# Redesigning a minibinder for a bacterial pyrophosphokinase

The target is bacterial 2-amino-4-hydroxy-6-hydroxymethyldihydropteridine pyrophosphokinase.

Target sequence: MARAFIGIGSNIEPAENVWAAIRSIALQTRLIGVSMVYCTDVLGRPEQPSYYNCVVEIETEAPPAEVKYGLLRAIENNLGRKRTEEKYAPRTIDLDLIVYGDLAMDAEGIRLPDSEILERPFLAIPLFELAPDLVLAGYGLRIDEVAARLSQDGMKPLKDYVKLLREEASHGFVFNFSGTCHSPSA

Starting binder, the first reference: SDEERKERIKEKVEEIKEELEEYEFEGVELEIDEDDNVVVYLDGEILFEKSLDDVKDVKLLLLIPPKGAAFIVFKDKNGDRFLVFINLKK

Predicted complex (target, then binder):
């Protein structure tokens, strides 16, 4: 069993797509934790849609390639393609394997730990929340040091969204979801 | 174009009904009732109901294996979203 961490991001209908991705992960593997979900602005591009970003922790026996190219790729494909004739439709969800136990690797299109953790607060900050004692193998850096260096400017915690997401029952029920992220309109 | 919107929603409802049947969502029904409400039933009980006058969009988000999990997502005229979570298998 390995502790693995998955970065989740969406800027296309992000409330439903991030929730659907988290539920898809939970249905197929042992979901251990979900970080705060942040509404994140694209810095320098205020006209761009904001992202929902978070990190989730799973426990798995599957190797990194099976996680990335099996589990995560299948969820991305399922959520990323609308049933339309549009070519080059943008992806509605990004799922990135960013940490896998103590493994340090850079092979088969997989870099672990993901070097973007060192530069992206929307990865480092949620990862620190889930694993405050984590050492990023191969870099020799603690996640608390990395998170402390990165600015949270443009990141807004979606506390009500996460509360509802964490309370979701296994049966059919309804959420009323009136946008908890800043709209780009006035 | 209110009639165009309603016809579009009726078409989407029919498409979603076909998908629910195709993916074997037993006990889940999506219908437009005699009072022009878009209704989701689970095992014969109303799970969600919204007047067709107020529905701007409806879609089905299938969750991948295990089978029997999905969201039916409603968007109303105010831009509010209602997520109906269906999970028939554990």
């Amino acid at each position: 069993m390995a502790r693995a961490f998955i970065g989740i991001g969406s800027n296309i209908e992000p409330a439903e797509n991030v929730w659907a991705a988290i539920r898809s992960i939970a249905l197929q593997t042992r979901l251990i934790g979900v970080s705060m979900v942040y509404c994140t602005d694209v810095l320098g591009r205020p006209e761009q849609p904001s992202y929902y970003n978070c990190v989730v922790e799973i426990e798995t026996e599957a190797p990194p390639a099976e996680v990335k190219y099996g589990l995560l790729r299948a969820i991305e494909n399922n959520l990323g393609r609308k049933r339309t004739e549009e070519k080059y439709a943008p992806r509605t969800i990004d799922l990135d394997l960013i940490v896998y136990g103590d493994l340090a690797m850079d092979a088969e299109g997989i870099r672990l730990p993901d070097s973007e953790i060192l530069e992206r607060p929307f990865l480092a900050i949620p990862l620190f929340e889930l694993a405050p004692d984590l050492v990023l193998a191969g870099y020799g850096l603690r996640i608390d040091e990395v998170a402390a260096r990165l600015s949270q400017d443009g990141m807004k915690p979606l506390k009500d969204y996460v509360k509802l997401l964490r309370e979701e029952a296994s049966h059919g029920f309804v959420f009323n979801f009136s946008g908890t992220c800043h709209s780009p309109s006035a | 174009s209110d009639e165009e919107r309603k016809e579009r929603i009726k078409e989407k409802v029919e498409e979603i009904k076909e998908e629910l049947e195709e993916y074997e969502f037993e006990g889940v029904e999506l219908e437009i009732d005699e009072d022009d409400n878009v209704v989701v039933y689970l095992d014969g009980e109303i799970l969600f109901e919204k007047s067709l006058d107020d529905v701007k969009d409806v879609k089905l988000l299938l969750l991948i294996p295990p089978k029997g999990a999905a969201f039916i997502v409603f968007k109303d005229k105010n831009g509010d979203r209602f997520l109906v979570f269906i999970n028939l298998k554990k």

All structures and outcomes here are computed rather than measured, with each effect drawn from comparing predicted interfaces.

## Phe48Asn and Pro65Ser

Do the binder replacements Phe48Asn and Pro65Ser improve binding, or are they a liability? They are a major predicted liability.

Phe48, on strand 3, has no steady target contact, and loop residue Pro65 only grazes target Gln28. The new design cannot be placed reliably, which these sparse contacts do not explain.

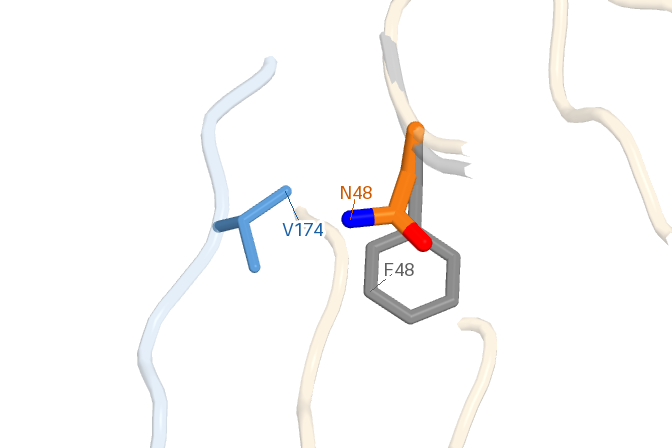
Phe48Asn near target Val174, overlaid on the reference pose, with the old side chain gray, the new orange and the target blue. The close-ups each come from a single predicted structure, whose polar contacts are dashed; the description keeps to bonds found in a majority of the models.

## Ile64Met and Val84Ala

Do Ile64Met and Val84Ala give better affinity than the reference has? No, predicted affinity is far poorer.

The binder's loop rests Ile64 against target Gln28, Ile75 and Asn78, while its Val84 has no consistent partner. No convincing pose survives. Flexible methionine may fit less well, or alanine may destabilize strand 6.

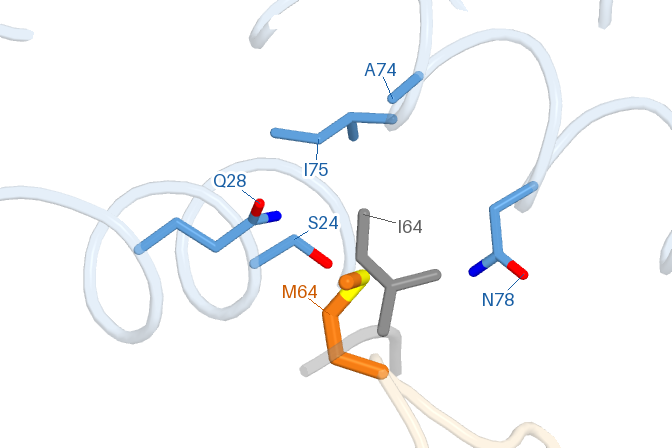
Ile64Met among target Gln28, Ile75 and Asn78.

## Phe71Leu and Leu83Tyr

What do Phe71Leu and Leu83Tyr do to binding? Modelled binding becomes much weaker.

On strand 5, Phe71 covers target Trp19, Ala20 and Arg23; on strand 6, Leu83 meets target Glu16. With one shrunk and the other enlarged, the binder's position becomes uncertain, and neither replacement can be blamed alone.

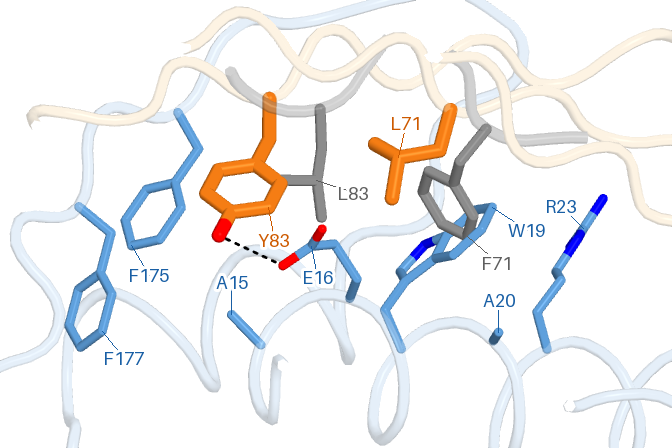
Phe71Leu and Leu83Tyr beside target Glu16, Trp19, Ala20 and Arg23.

## Phe82Ile and Ile86Leu

Would Phe82Ile and Ile86Leu be a gain or a loss? A large predicted loss.

Both sit on strand 6, where Phe82 brushes target Phe175 and Ile86 makes no lasting contact. The design has no dependable pose, for reasons the contacts leave unclear.

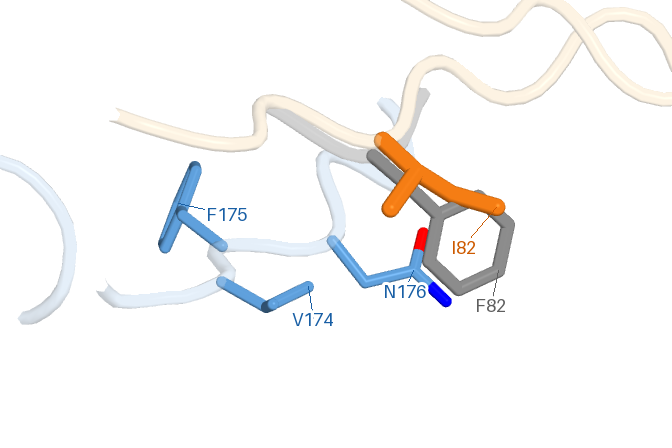
Phe82Ile near target Val174, Phe175 and Asn176.

## Ile64Phe and Asn87Phe

Do Ile64Phe and Asn87Phe help binding or hurt it? They are predicted to hurt.

Binder Phe64 keeps target Gln28 and Ile75 but trades Asn78 for Ser24. Binder Phe87 reaches target Ser170 and His171. However, target Glu16 loses its contacts with binder Lys59 and Leu61, suggesting that the rings shift the binder.

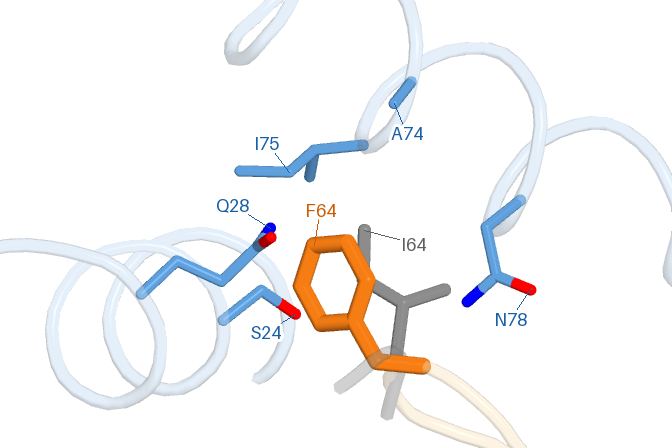
Ile64Phe among target Ser24, Gln28, Ile75 and Asn78.

## Leu62His and Leu83Val

Do Leu62His and Leu83Val raise affinity above the reference's? No, computed affinity falls.

Binder position 62 keeps its backbone hydrogen bond to target Asn78. Binder Val83 only skims target Glu16, where leucine made firm contact, so valine may be too short. Binder Leu61 and Ile64 also lose some packing.

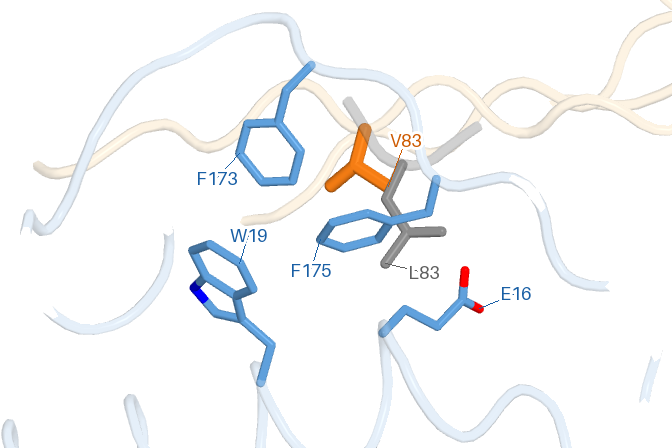
Leu83Val near target Glu16, Phe173 and Phe175.

## Leu63Asn and Asp80His

How do Leu63Asn and Asp80His affect binding? Predicted binding weakens sharply.

Binder Leu63 nestles against target Ala20 and Leu27, whereas binder Asp80 hardly reaches target Asn176. Polar asparagine plausibly suits that hydrophobic patch poorly, though there is no trustworthy pose to check.

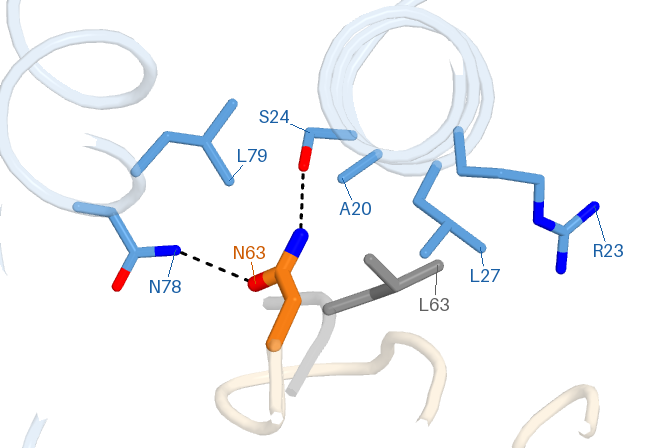
Leu63Asn beside target Ala20, Ser24 and Leu27.

## Arg81Met and Phe85Gln

Would binding gain or lose from Arg81Met and Phe85Gln? It is predicted to gain, and this design becomes the reference.

Binder position 81 gives up its salt bridge to target Glu16, which binder Lys75 picks up, and methionine lies against target Ala15 and Glu16. Binder Met81 and Gln85 also form backbone hydrogen bonds with target Phe177 and Phe173, respectively, where the old Phe85 made only glancing contacts. Strand 6 appears to pair with the target's strand.

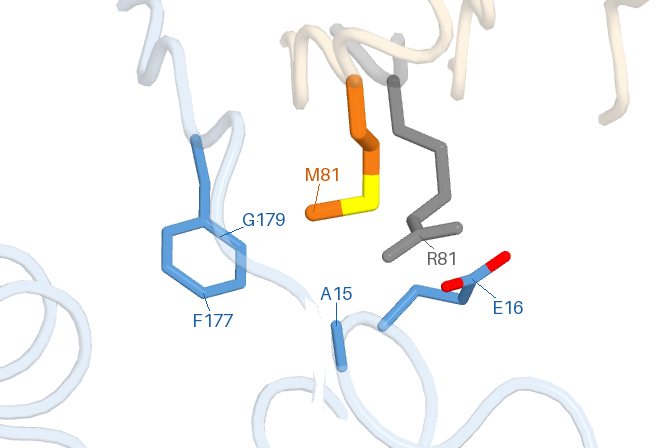
Arg81Met with target Ala15, Glu16 and Phe177.

## Tyr23Trp and Leu63Trp

Are Tyr23Trp and Leu63Trp an improvement or a liability? A predicted liability.

Trp23, on the binder's first helix, gains contact with target Arg83. But binder Trp63 leaves leucine's patch at target Ala20, Arg23 and Leu27 for one around Ile75, perhaps because it is too bulky. The hydrogen bond from binder Leu62 to target Asn78 also disappears.

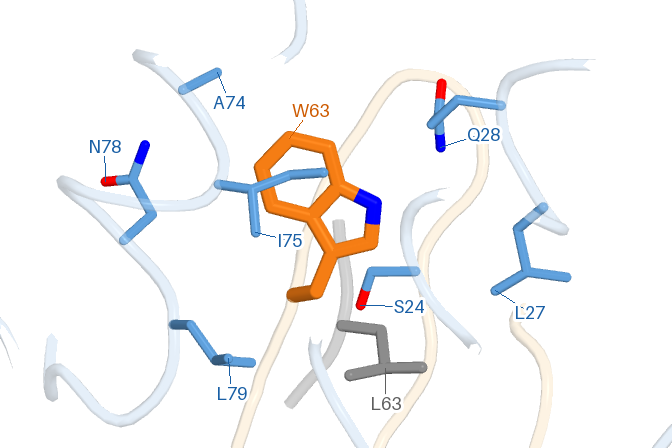
Leu63Trp among target Leu27, Gln28, Ile75 and Asn78.

## Lys67Tyr and Asp80Tyr

Do Lys67Tyr and Asp80Tyr beat the reference's affinity? No, expected affinity is far poorer.

Binder loop position 67 has no steady contact either way, while binder Tyr80 settles on target Asn176, which aspartate only grazed. These contacts do not explain so large a drop.

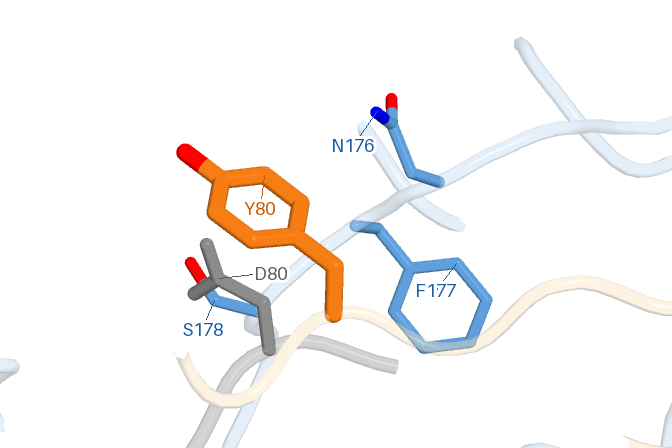
Asp80Tyr beside target Asn176, Phe177 and Ser178.

## Ala69Met and Lys75Ile

What consequence do Ala69Met and Lys75Ile have? Modelled binding becomes weaker.

On strand 5, Met69 makes fuller contact with target Leu27, but uncharged Ile75 cannot keep lysine's salt bridges to target Glu13 and Glu16. That loss probably outweighs the added packing.

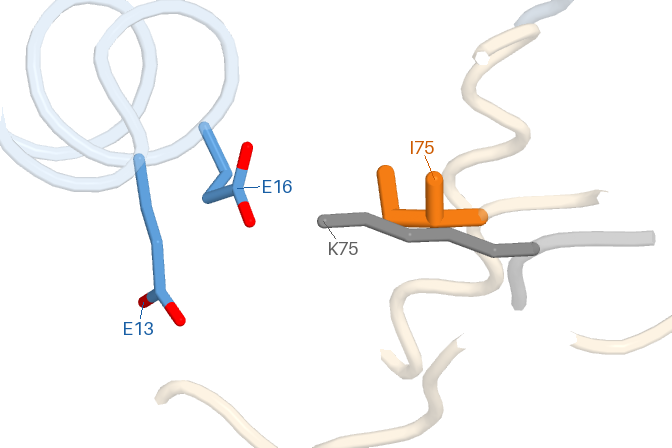
Lys75Ile facing target Glu13 and Glu16.

## Leu83Ile and Gln85Glu

Would Leu83Ile and Gln85Glu be a gain or a loss? A predicted gain, and both enter the reference.

Binder Ile83 stays against target Trp19 and adds a backbone hydrogen bond with target Phe175. Binder Glu85 keeps the backbone bond to target Phe173, adds one to Gly172 and forms a salt bridge with Arg23. Isoleucine's preference for strands and glutamate's complementary charge may both contribute.

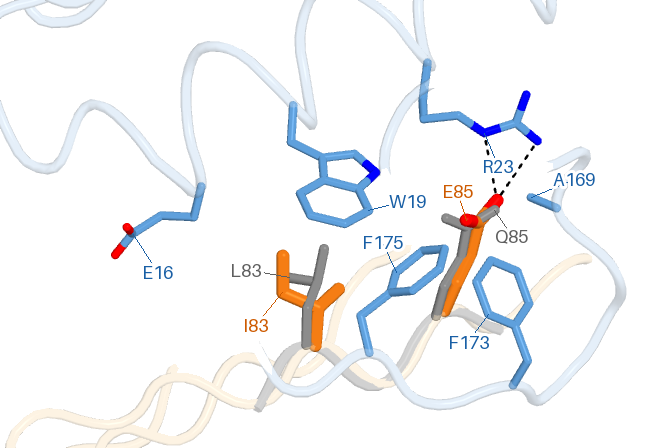
Leu83Ile and Gln85Glu with target Trp19, Arg23, Phe173 and Phe175.

## Lys67Phe and Phe71Leu

Do Lys67Phe and Phe71Leu improve binding or impair it? They improve predicted binding, giving a new reference.

Binder Phe67 finds no steady partner, and binder Leu71 keeps target Trp19 and Ala20 while releasing Arg23, so the contacts offer no clear cause. Phe71Leu fared badly alongside Leu83Tyr, suggesting that the tyrosine or the surrounding sequence mattered there.

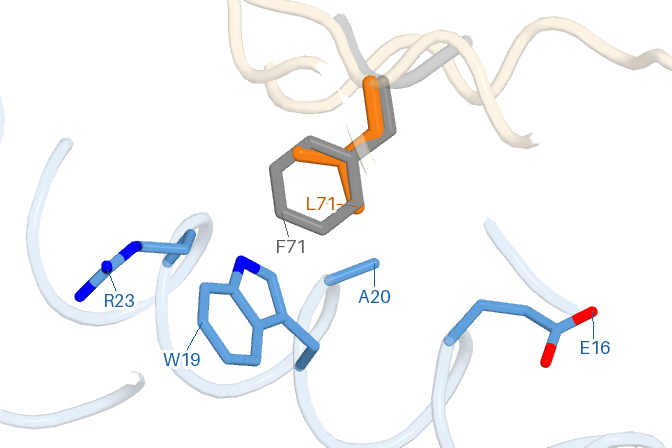
Phe71Leu near target Trp19, Ala20 and Arg23.

## Asp80Glu and Ile86Val

Do Asp80Glu and Ile86Val give better affinity than the reference has? No, predicted affinity is poorer.

The binder's longer Glu80 moves a hydrogen bond from target Ser178 to Asn176, while its position 86 still just brushes target Gly172. Binder Leu63 loses its backbone bond to target Ser24, and binder Ile64 leaves target Leu27, hinting at an unfavorable shift.

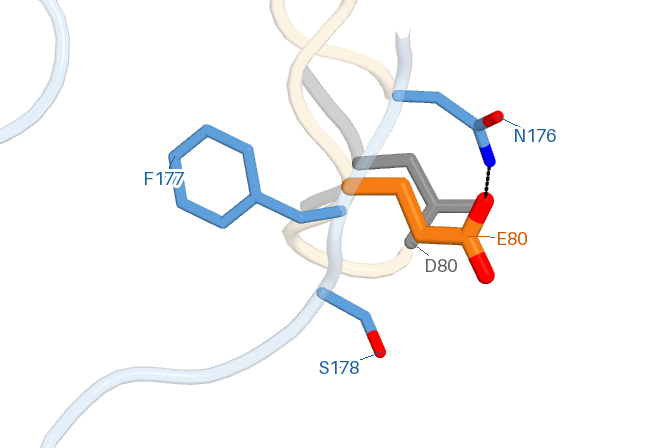
Asp80Glu beside target Asn176, Phe177 and Ser178.

## Leu71Tyr and Phe82Tyr

What happens to binding with Leu71Tyr and Phe82Tyr? It is predicted to become much weaker.

Binder Tyr71 adds a hydrogen bond to target Trp19 and reaches target Arg23. Yet binder Tyr82 loses phenylalanine's contact with target Asn176, and binder Ile83 loses its backbone bond to target Phe175. Disturbed strand pairing may cost more than the new contacts return.

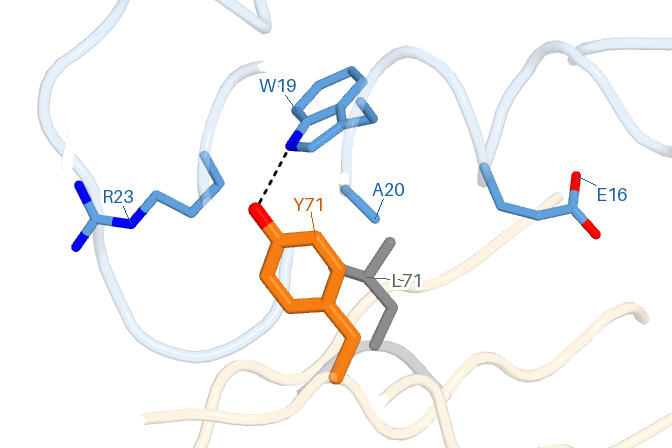
Leu71Tyr near target Trp19, Ala20 and Arg23.

## What this target wants

The best design carries Lys67Phe, Phe71Leu, Arg81Met, Leu83Ile and Phe85Glu. It has a confidently modelled interface and far better predicted binding than the start.

Final sequence: SDEERKERIKEKVEEIKEELEEYEFEGVELEIDEDDNVVVYLDGEILFEKSLDDVKDVKLLLLIPPFGAALIVFKDKNGDMFIVEINLKK

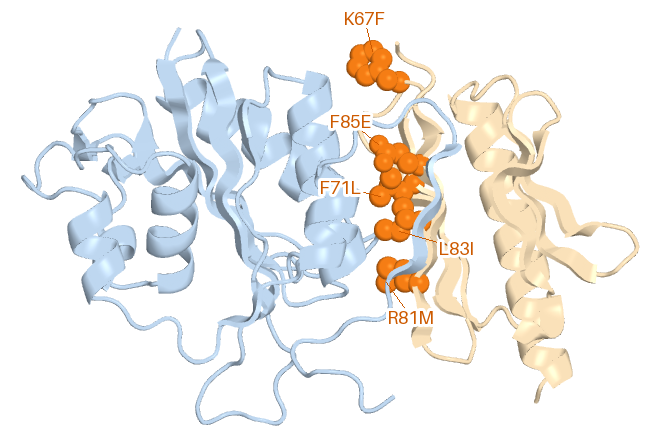
The final complex, with the target pale blue, the binder pale orange and changed side chains as orange spheres.

The predictions favor a binder whose strand 6 pairs, backbone to backbone, with target Gly172 through Phe177. Along it, hydrophobic Met81 and Ile83 cover target Ala15 and Trp19, acidic Glu85 complements target Arg23, and short, polar Asp80 meets target Ser178.

They also favor positive charges at binder positions 59 and 75, facing target Glu13 and Glu16, and medium-sized aliphatic side chains at binder positions 63, 64 and 71, against the target helix spanning Trp19 to Gln28.

The designs suggest avoiding large rings at binder positions 63 and 64, a polar residue at 63, loss of the charge at 75, and replacements for Asp80 or Phe82. Because every replacement came paired with another, these individual preferences remain inferences.